# Mutations in an antibody Fv against a MaoC-like domain-containing protein

The target is a MaoC-like domain-containing protein from Eubacteriales.

Target sequence: MKYALLQTVEAGASLIPVVKHLNQDKIDMFGVLSGATGSVHVDPVYCANSPFKTTLAHGFLTMAYASEMMELNFGMDWATSGEIEVKFIGQAHPGDTVLTQGTVTKAEERENGLYVECALTVLNQAGGNVMVGTASLIKKK

Starting Fv, numbered sequentially along each chain: VH: QVQLQQWGAGLLKPSETLSLTCAVYGGSISGYEWSWIRQPPGKGLEWIGEIFIGGPKNYNPSLKSRVTMSVDTSKNQFSLKVSSVTAADTAVYFCARRLSESYAMAVWGKGTTVTVSS VL: QSVLTQPPSASGTPGQRVSISCSGSSSLSDDSYVWWYQQLPGTAPKLLIFSNNKRPSGVPDRFSGSKSGTSASLAISGLRSEDEADYYCAAWDMSETMYVFGTGTKVTVL

Modelled complex:
């Protein structure tokens, strides 16, 4: 796998972002593969009668995009030492475009390498927060 | 009903720092995007940026190097600083709240006129 | 450069229909949401249309919005003297990660 890797790891640096287009086929596929086939994700008739009016993407699908962004920026260090903590604070629907982005908030020398902490969010095409959180890793040299 | 009250210094000299505060009444500051918008005399609206508690801050790229936004949750207030002002920063400055469902700026402050002398 | 372009002015007589365009190939896409704001002289902007074509409570149904691709439009039917104001479209520019206001349109009621 080719990683773009963030070139400058210091507080204030912006991560390389990830952009995804959602549709019902992708949401259904994630549901089947994960076992999360609740009506709010896969049943448009059920959702039309709900406050949401349409189906929703899984929170874990948007979390997977955050993990993809971290791997793109930090490579194997994300895979070996990554931690992530998120809140699902908005919805994503079929037809939405979502942007995953992040910023380095800490870069601290430690005995086992550079400790890196990032703030991250998943935004929809309206600039609304779908998911917010933090991620951390140890960057080895 | 949520209302926004804003204040700050209205007359500045070049190179000073603009500082404005917006207080939130009738609602919590947590859980919303809080925006600053400015409007130079006779001109259109320019988005400066927004802050979400617990998330990244988003700034207009043309202003990012000079702009800082902050939140004081204990006072239910949010603030804007713009450093190294010039005459080009003369404008009416508005605070606003974006709603989580419509993503619209549905609640606005009344505006604060800031004049930077030549 | 994130720009939403509007005509600088539009006019009509009472009862007529006025339309205001909003376009921006870099700031609008098929997936974009467009907002419209009304600004009366000397006041803060007021939300008029959200999510392309939806009206908040209290906005008359003579205001309508539409969007197609990189273009959006606000229509005011049954024009009234109280509609004389500046009108701004807005959108979120994903590539620049910023909220963009249109250049603005002054509506004059003749």
């Amino acid at each position: 796998m080719k990683y773009a890797l963030l070139q400058t790891v210091e507080a204030g640096a912006s991560l390389i972002p990830v952009v995804k287009h959602l549709n019902q086929d992708k949401i259904d596929m994630f549901g089947v593969l994960s076992g999360a086939t609740g009506s709010v994700h896969v049943d448009p008739v059920y959702c039309a009668n709900s406050p949401f009016k349409t189906t929703l993407a899984h929170g874990f699908l948007t979390m997977a995009y955050a993990s993809e962004m971290m791997e793109l920026n930090f490579g194997m260090d994300w895979a070996t030492s990554g931690e992530i903590e998120v809140k699902f604070i908005g919805q994503a629907h079929p037809g939405d475009t979502v942007l995953t982005q992040g910023t380095v908030t800490k870069a601290e020398e430690r005995e086992n390498g550079l400790y890196v902490e990032c703030a991250l969010t998943v935004l929809n095409q309206a600039g609304g927060n779908v998911m917010v959180g933090t991620a951390s890793l140890i960057k080895k040299k | 009903q949520v209302q926004l009250q804003q204040w700050g210094a209205g007359l500045l000299k070049p190179s000073e720092t603009l500082s404005l505060t917006c207080a939130v009444y009738g609602g919590s500051i947590s859980g919303y995007e809080w925006s600053w918008i400015r409007q130079p005399p006779g001109k259109g609206l320019e988005w400066i940026g927004e802050i979400f508690i617990g998330g990244p801050k988003n700034y207009n790229p043309s202003l990012k190097s000079r702009v800082t936004m902050s939140v004081d949750t204990s006072k239910n207030q949010f603030s804007l600083k713009v450093s190294s002002v010039t005459a080009a920063d003369t404008a009416v400055y508005f605070c606003a709240r974006r709603l989580s469902e419509s993503y619209a700026m549905a609640v606005w402050g009344k505006g604060t006129t800031v004049t930077v002398s030549s | 450069q994130s720009v939403l372009t509007q005509p600088p002015s539009a006019s009509g007589t009472p009862g007529q229909r006025v339309s205001i365009s909003c376009s921006g190939s870099s700031s609008l896409s098929d997936d974009s949401y467009v907002w419209w704001y009304q600004q009366l002289p000397g006041t803060a902007p007021k939300l008029l249309i959200f999510s392309n074509n939806k009206r908040p409570s209290g906005v008359p149904d003579r205001f309508s919005g539409s969007k197609s691709g990189t273009s959006a439009s606000l229509a005011i039917s049954g024009l009234r003297s109280e509609d004389e104001a500046d009108y701004y479209c807005a959108a979120w520019d994903m590539s620049e990660t910023m909220y963009v206001f249109g250049t603005g349109t002054k509506v004059t009621v003749l």

All structures and changes in binding described here are predicted, not measured.

## Design 1: L:Thr97 to Val

Under the mutation L:Thr97 to Val, predicted binding is essentially unaffected. (L: and H: mark the antibody's light and heavy chains; target residues have no prefix.)

In CDR-L3, the threonine only grazes Leu99, Gln101 and Leu123. Valine replaces its hydroxyl with a methyl and rests against Leu99, a reasonable hydrophobic match. Other contacts shift, with H:Asn58 gaining a hydrogen bond to Gln101 and H:Tyr103 losing its packing against Asn124, but no net advantage emerges. The starting Fv remains the reference, the best design so far, on which the next is built.

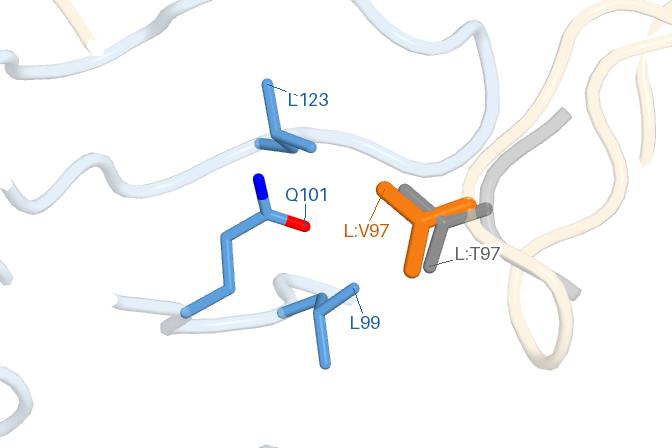
L:Thr97 to Val beside Leu99, Gln101 and Leu123, with the old side chain gray, the new one orange and target residues blue. Dashes in these pictures mark polar contacts in a single prediction; some don't hold up in repeat predictions, and the text doesn't count them.

## Design 2: H:Phe52 to Leu and L:Trp92 to Phe

If H:Phe52 to Leu and L:Trp92 to Phe are made together, the Fv is predicted to bind better.

In CDR-H2, H:Phe52 lies against Ile89 and Val132, whereas the leucine lies against Asn129. In CDR-L3, L:Phe92 covers the same loop residues as the larger tryptophan: Gln125, Ala126 and Gly127. L:Tyr99 replaces H:Arg98 as hydrogen-bond partner of the Ala126 backbone, and H:Tyr103 stops packing against Asn124. Smaller side chains may let this loop settle more comfortably, though neither mutation can be credited alone. Both enter the reference.

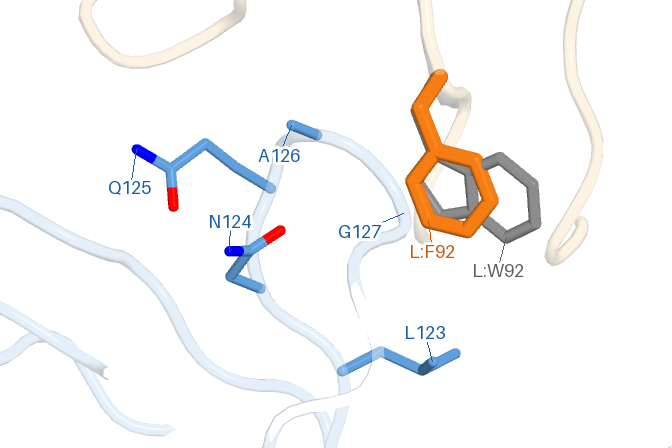
L:Trp92 to Phe beside target residues Leu123 through Gly127.

## Design 3: H:Gly55 to Ala

Adding H:Gly55 to Ala is expected to make binding tighter.

This CDR-H2 glycine has no lasting contact with the target. Alanine supplies a methyl group that meets Val132 on a target strand, while neighboring H:Pro56 gains packing against Ala119 and Leu120. The benefit plausibly comes from burying nonpolar surface, and perhaps from restraining the loop, since alanine allows fewer backbone conformations than glycine. The mutation is carried forward.

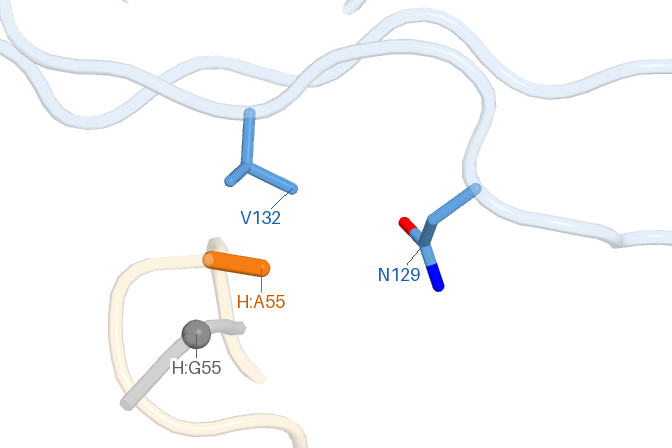
H:Gly55 to Ala with target residues Asn129 and Val132.

## Design 4: H:Leu52 to Ile

For the H:Leu52 to Ile variant, predicted affinity falls relative to the reference.

Leucine sits against Asn129, but isoleucine only brushes that residue and Ile89. Because the two are isomers, shape is the likely cause: isoleucine branches closer to the backbone and may not place its bulk where the target can meet it. Leucine stays.

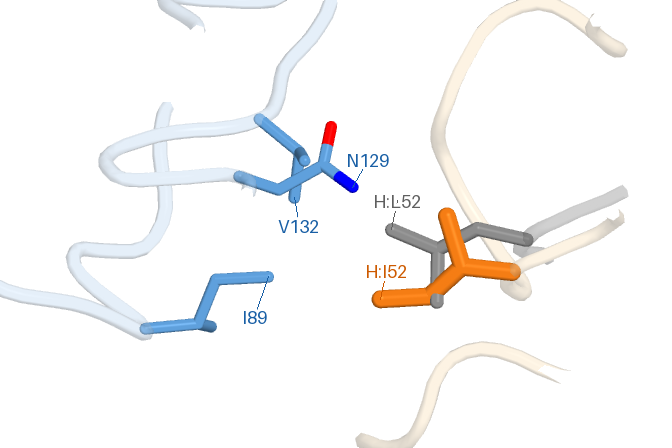
H:Leu52 to Ile near target residues Ile89, Asn129 and Val132.

## Design 5: H:Gly54 to Thr

As a result of H:Gly54 to Thr, computed affinity for the target is reduced.

The glycine, also in CDR-H2, makes glancing contact with Val132 and Gly133, and threonine with Val132 alone. So small a difference hardly explains the loss. The loop may need a backbone conformation that suits glycine better than a β-branched residue. The reference keeps glycine.

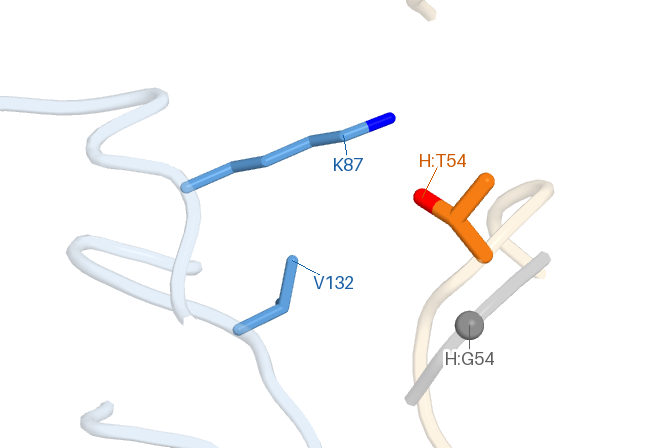
H:Gly54 to Thr with target residues Lys87 and Val132.

## Design 6: L:Asp31 to Ser

Under L:Asp31 to Ser, modelled binding is about the same.

This CDR-L1 aspartate hydrogen-bonds to the target's Thr97. It also packs against Gln125 and bonds to it through its own backbone. Serine keeps the bond to Thr97 but lets go of Gln125. A small neutral hydrogen-bonding group appears sufficient, which suggests that the negative charge contributes little. The reference is unchanged.

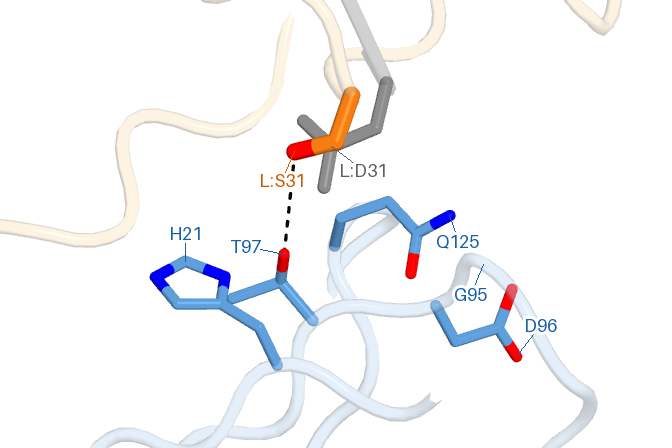
L:Asp31 to Ser near target residues His21, Thr97 and Gln125.

## Design 7: H:Pro56 to Ser

If H:Pro56 to Ser is introduced, the Fv is predicted to bind worse.

The proline ring lies against the strand formed by Ala119, Leu120 and Thr121. Serine gives up this packing and merely skims Thr121 and Asn129. A small polar side chain is probably a poor substitute for the ring's nonpolar surface, and it may also loosen CDR-H2. Proline is retained.

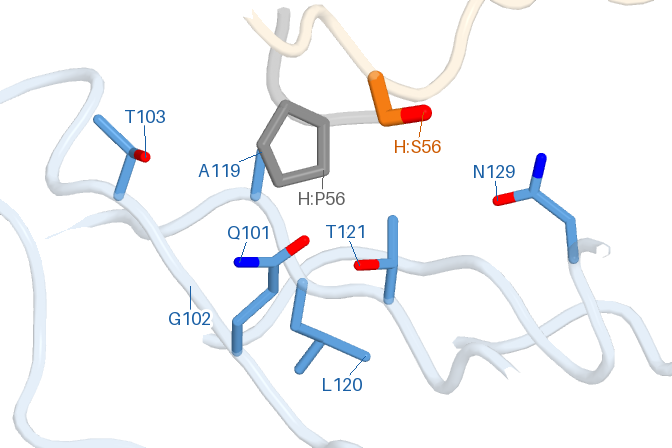
H:Pro56 to Ser among target residues including Ala119, Leu120, Thr121 and Asn129.

## Design 8: H:Asn58 to Leu

Adding H:Asn58 to Leu should, by prediction, tighten binding.

In the reference, this CDR-H2 asparagine makes no consistent target contact. Leucine lightly touches Gln101 and Leu123, and L:Thr97 now packs against Leu99. A nonpolar side chain may suit the neighborhood of Leu123 better than an amide, although the direct contact is too faint to be a full explanation. This design becomes the reference.

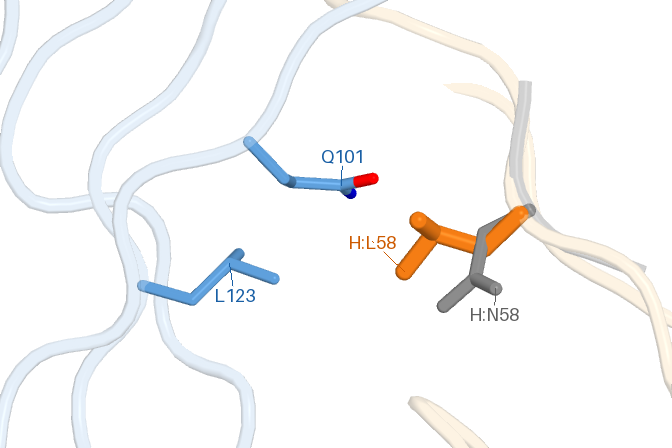
H:Asn58 to Leu beside target residues Gln101 and Leu123.

## Design 9: H:Leu52 to Lys

For the H:Leu52 to Lys variant, predicted affinity falls far below that of the reference.

Lysine loses leucine's packing against Asn129, keeping only marginal contact there and with Ile89. The disturbance spreads along CDR-H2: H:Ala55 leaves Val132, and H:Pro56 leaves Ala119 and Leu120. New light-chain contacts, including hydrogen bonds from L:Asp31 to His21 and from L:Thr97 to Gln101, do not compensate. A long, charged side chain is costly to bury, and the Fv probably shifts to accommodate it. The mutation is not kept.

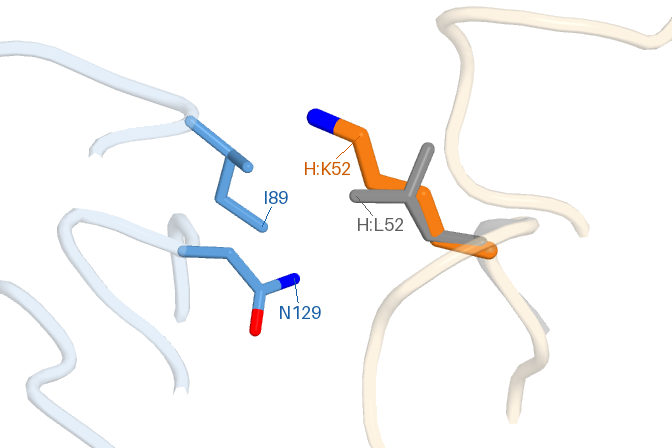
H:Leu52 to Lys near target residues Ile89 and Asn129, with the old binder superimposed on the new pose.

## Design 10: L:Asp31 to Ser and L:Glu96 to Gln

As a result of L:Asp31 to Ser and L:Glu96 to Gln, predicted affinity is neither appreciably gained nor lost.

This time the serine keeps the backbone hydrogen bond to Gln125, while the packing there and the bond to Thr97 disappear. In CDR-L3, neither L:Glu96 nor its replacement steadily engages the target. Removing both negative charges thus seems tolerable but brings no benefit, and neither mutation is carried forward.

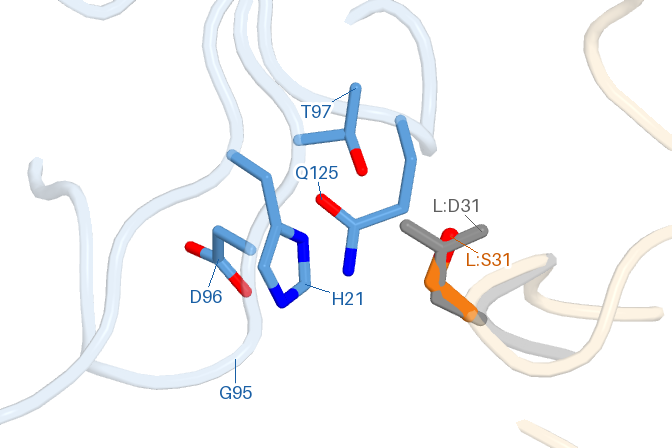
L:Asp31 to Ser with target residues His21, Gly95, Asp96, Thr97 and Gln125.

## Design 11: H:Pro56 to Tyr

Under H:Pro56 to Tyr, computed binding is worse.

Tyrosine keeps contact with Thr121, reaches Asn129 and Val132, and hydrogen-bonds to Asn129. However, it abandons Ala119 and Leu120, and H:Leu52 no longer rests on Asn129. The aromatic ring appears to make its new contacts at the expense of a neighbor and of proline's close fit to the strand. The reference stands.

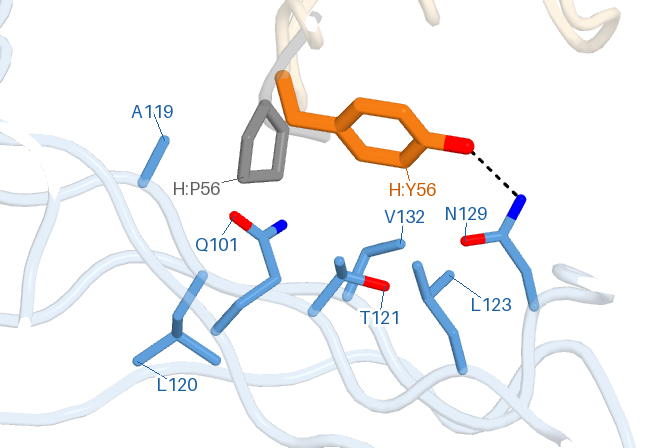
H:Pro56 to Tyr among target residues including Ala119, Leu120, Thr121, Asn129 and Val132.

## Design 12: H:Glu33 to Asn and L:Tyr99 to His

If H:Glu33 to Asn and L:Tyr99 to His are both made, the Fv is expected to bind better.

In CDR-H1, asparagine preserves glutamate's hydrogen bond to Asn129 with a shorter, uncharged side chain. In CDR-L3, histidine loses tyrosine's bond to the Ala126 backbone and only grazes Ala126 and Gly127. Meanwhile, H:Pro56 extends its packing to Gln101 and Gly102. An amide is easier to withdraw from water than a carboxylate, and smaller residues may permit a closer approach, but the contributions of the two mutations cannot be separated. Both join the reference.

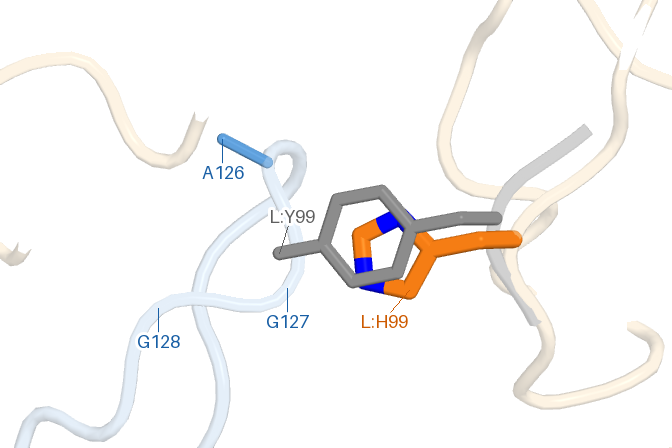
L:Tyr99 to His beside target residues Ala126, Gly127 and Gly128.

## Design 13: H:Pro56 to Leu

Adding H:Pro56 to Leu is predicted to weaken binding.

Leucine still covers Ala119, Leu120 and Thr121, but not Gln101 or Gly102. Although H:Ile53 gains contact with Ile89, H:Leu52 parts from Asn129 and H:Ala55 from Val132. Hydrophobicity alone seems insufficient. Taken with the serine and tyrosine variants, this suggests that proline's compact ring and constrained backbone help seat the surrounding loop. Proline again stays.

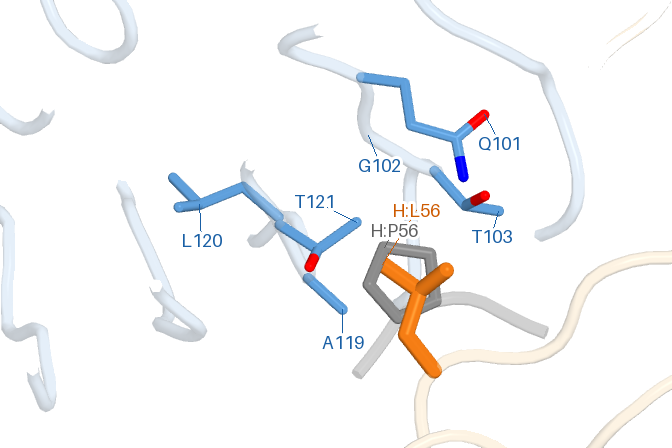
H:Pro56 to Leu with target residues Gln101 through Thr103 and Ala119 through Thr121.

## Design 14: H:Ile53 to Val

For the H:Ile53 to Val variant, modelled affinity stays roughly level with the reference.

Neither side chain has a persistent target contact at this CDR-H2 position. Both are nonpolar and β-branched, so the shorter one probably leaves the loop much as it is. Isoleucine is retained.

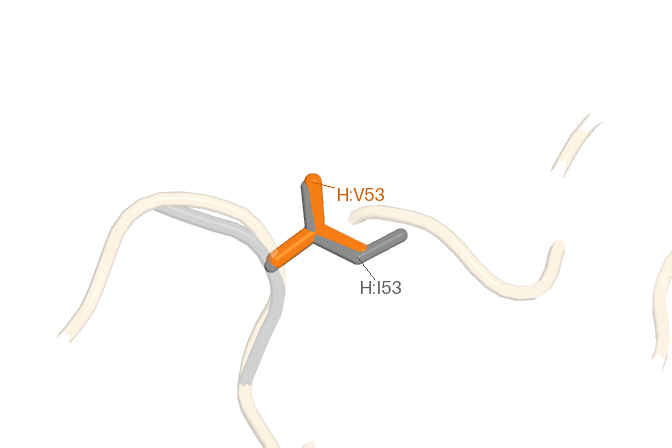
H:Ile53 to Val, with no target residue close enough to be drawn.

## The final design

Design 12 is the best overall, with far better predicted binding than the starting Fv. It carries H:Glu33 to Asn, H:Phe52 to Leu, H:Gly55 to Ala, H:Asn58 to Leu, L:Trp92 to Phe and L:Tyr99 to His, and its interface is modelled with confidence.

Final sequence: VH: QVQLQQWGAGLLKPSETLSLTCAVYGGSISGYNWSWIRQPPGKGLEWIGEILIGAPKLYNPSLKSRVTMSVDTSKNQFSLKVSSVTAADTAVYFCARRLSESYAMAVWGKGTTVTVSS VL: QSVLTQPPSASGTPGQRVSISCSGSSSLSDDSYVWWYQQLPGTAPKLLIFSNNKRPSGVPDRFSGSKSGTSASLAISGLRSEDEADYYCAAFDMSETMHVFGTGTKVTVL

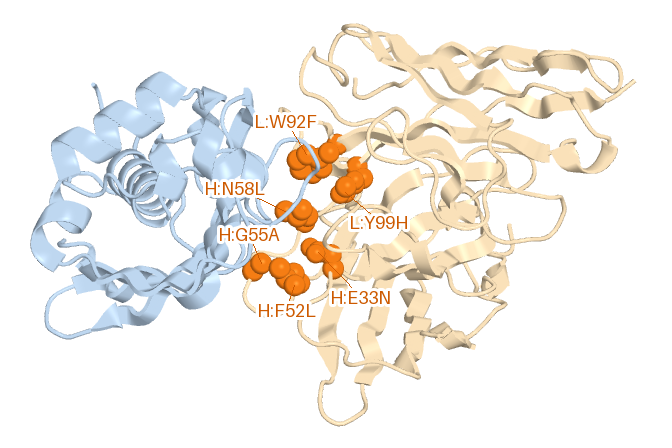
The final complex, with the target pale blue, the Fv pale orange and side chains that differ from the start as orange spheres.

## What this target wants from a binder

The predictions favor aromatic packing and hydrogen bonds around the target loop from Asn124 to Asn129. L:Tyr33, L:Trp35, L:Phe92 and H:Tyr103 gather around Ala126. H:Tyr103 also bonds to Asn124, H:Arg98 to the Gly127 backbone and H:Asn33 to Asn129, where a neutral amide suffices. Leucine at H:52 rests against Asn129.

On the strands, they favor closely fitted, mostly nonpolar side chains: alanine at H:55 against Val132, proline at H:56 across Gln101, Gly102 and Ala119 through Thr121, and leucine at H:58 near Leu123. L:Met94 covers Thr97 through Leu99 and Gln125, while the framework residue H:Lys64 adds a hydrogen bond to Ser14 in a separate loop. There is latitude for serine at L:31 and for valine at L:97 or H:53.

The changes to avoid, by these predictions, lie in CDR-H2: isoleucine or especially lysine at H:52, threonine in place of H:Gly54, and serine, tyrosine or leucine in place of H:Pro56.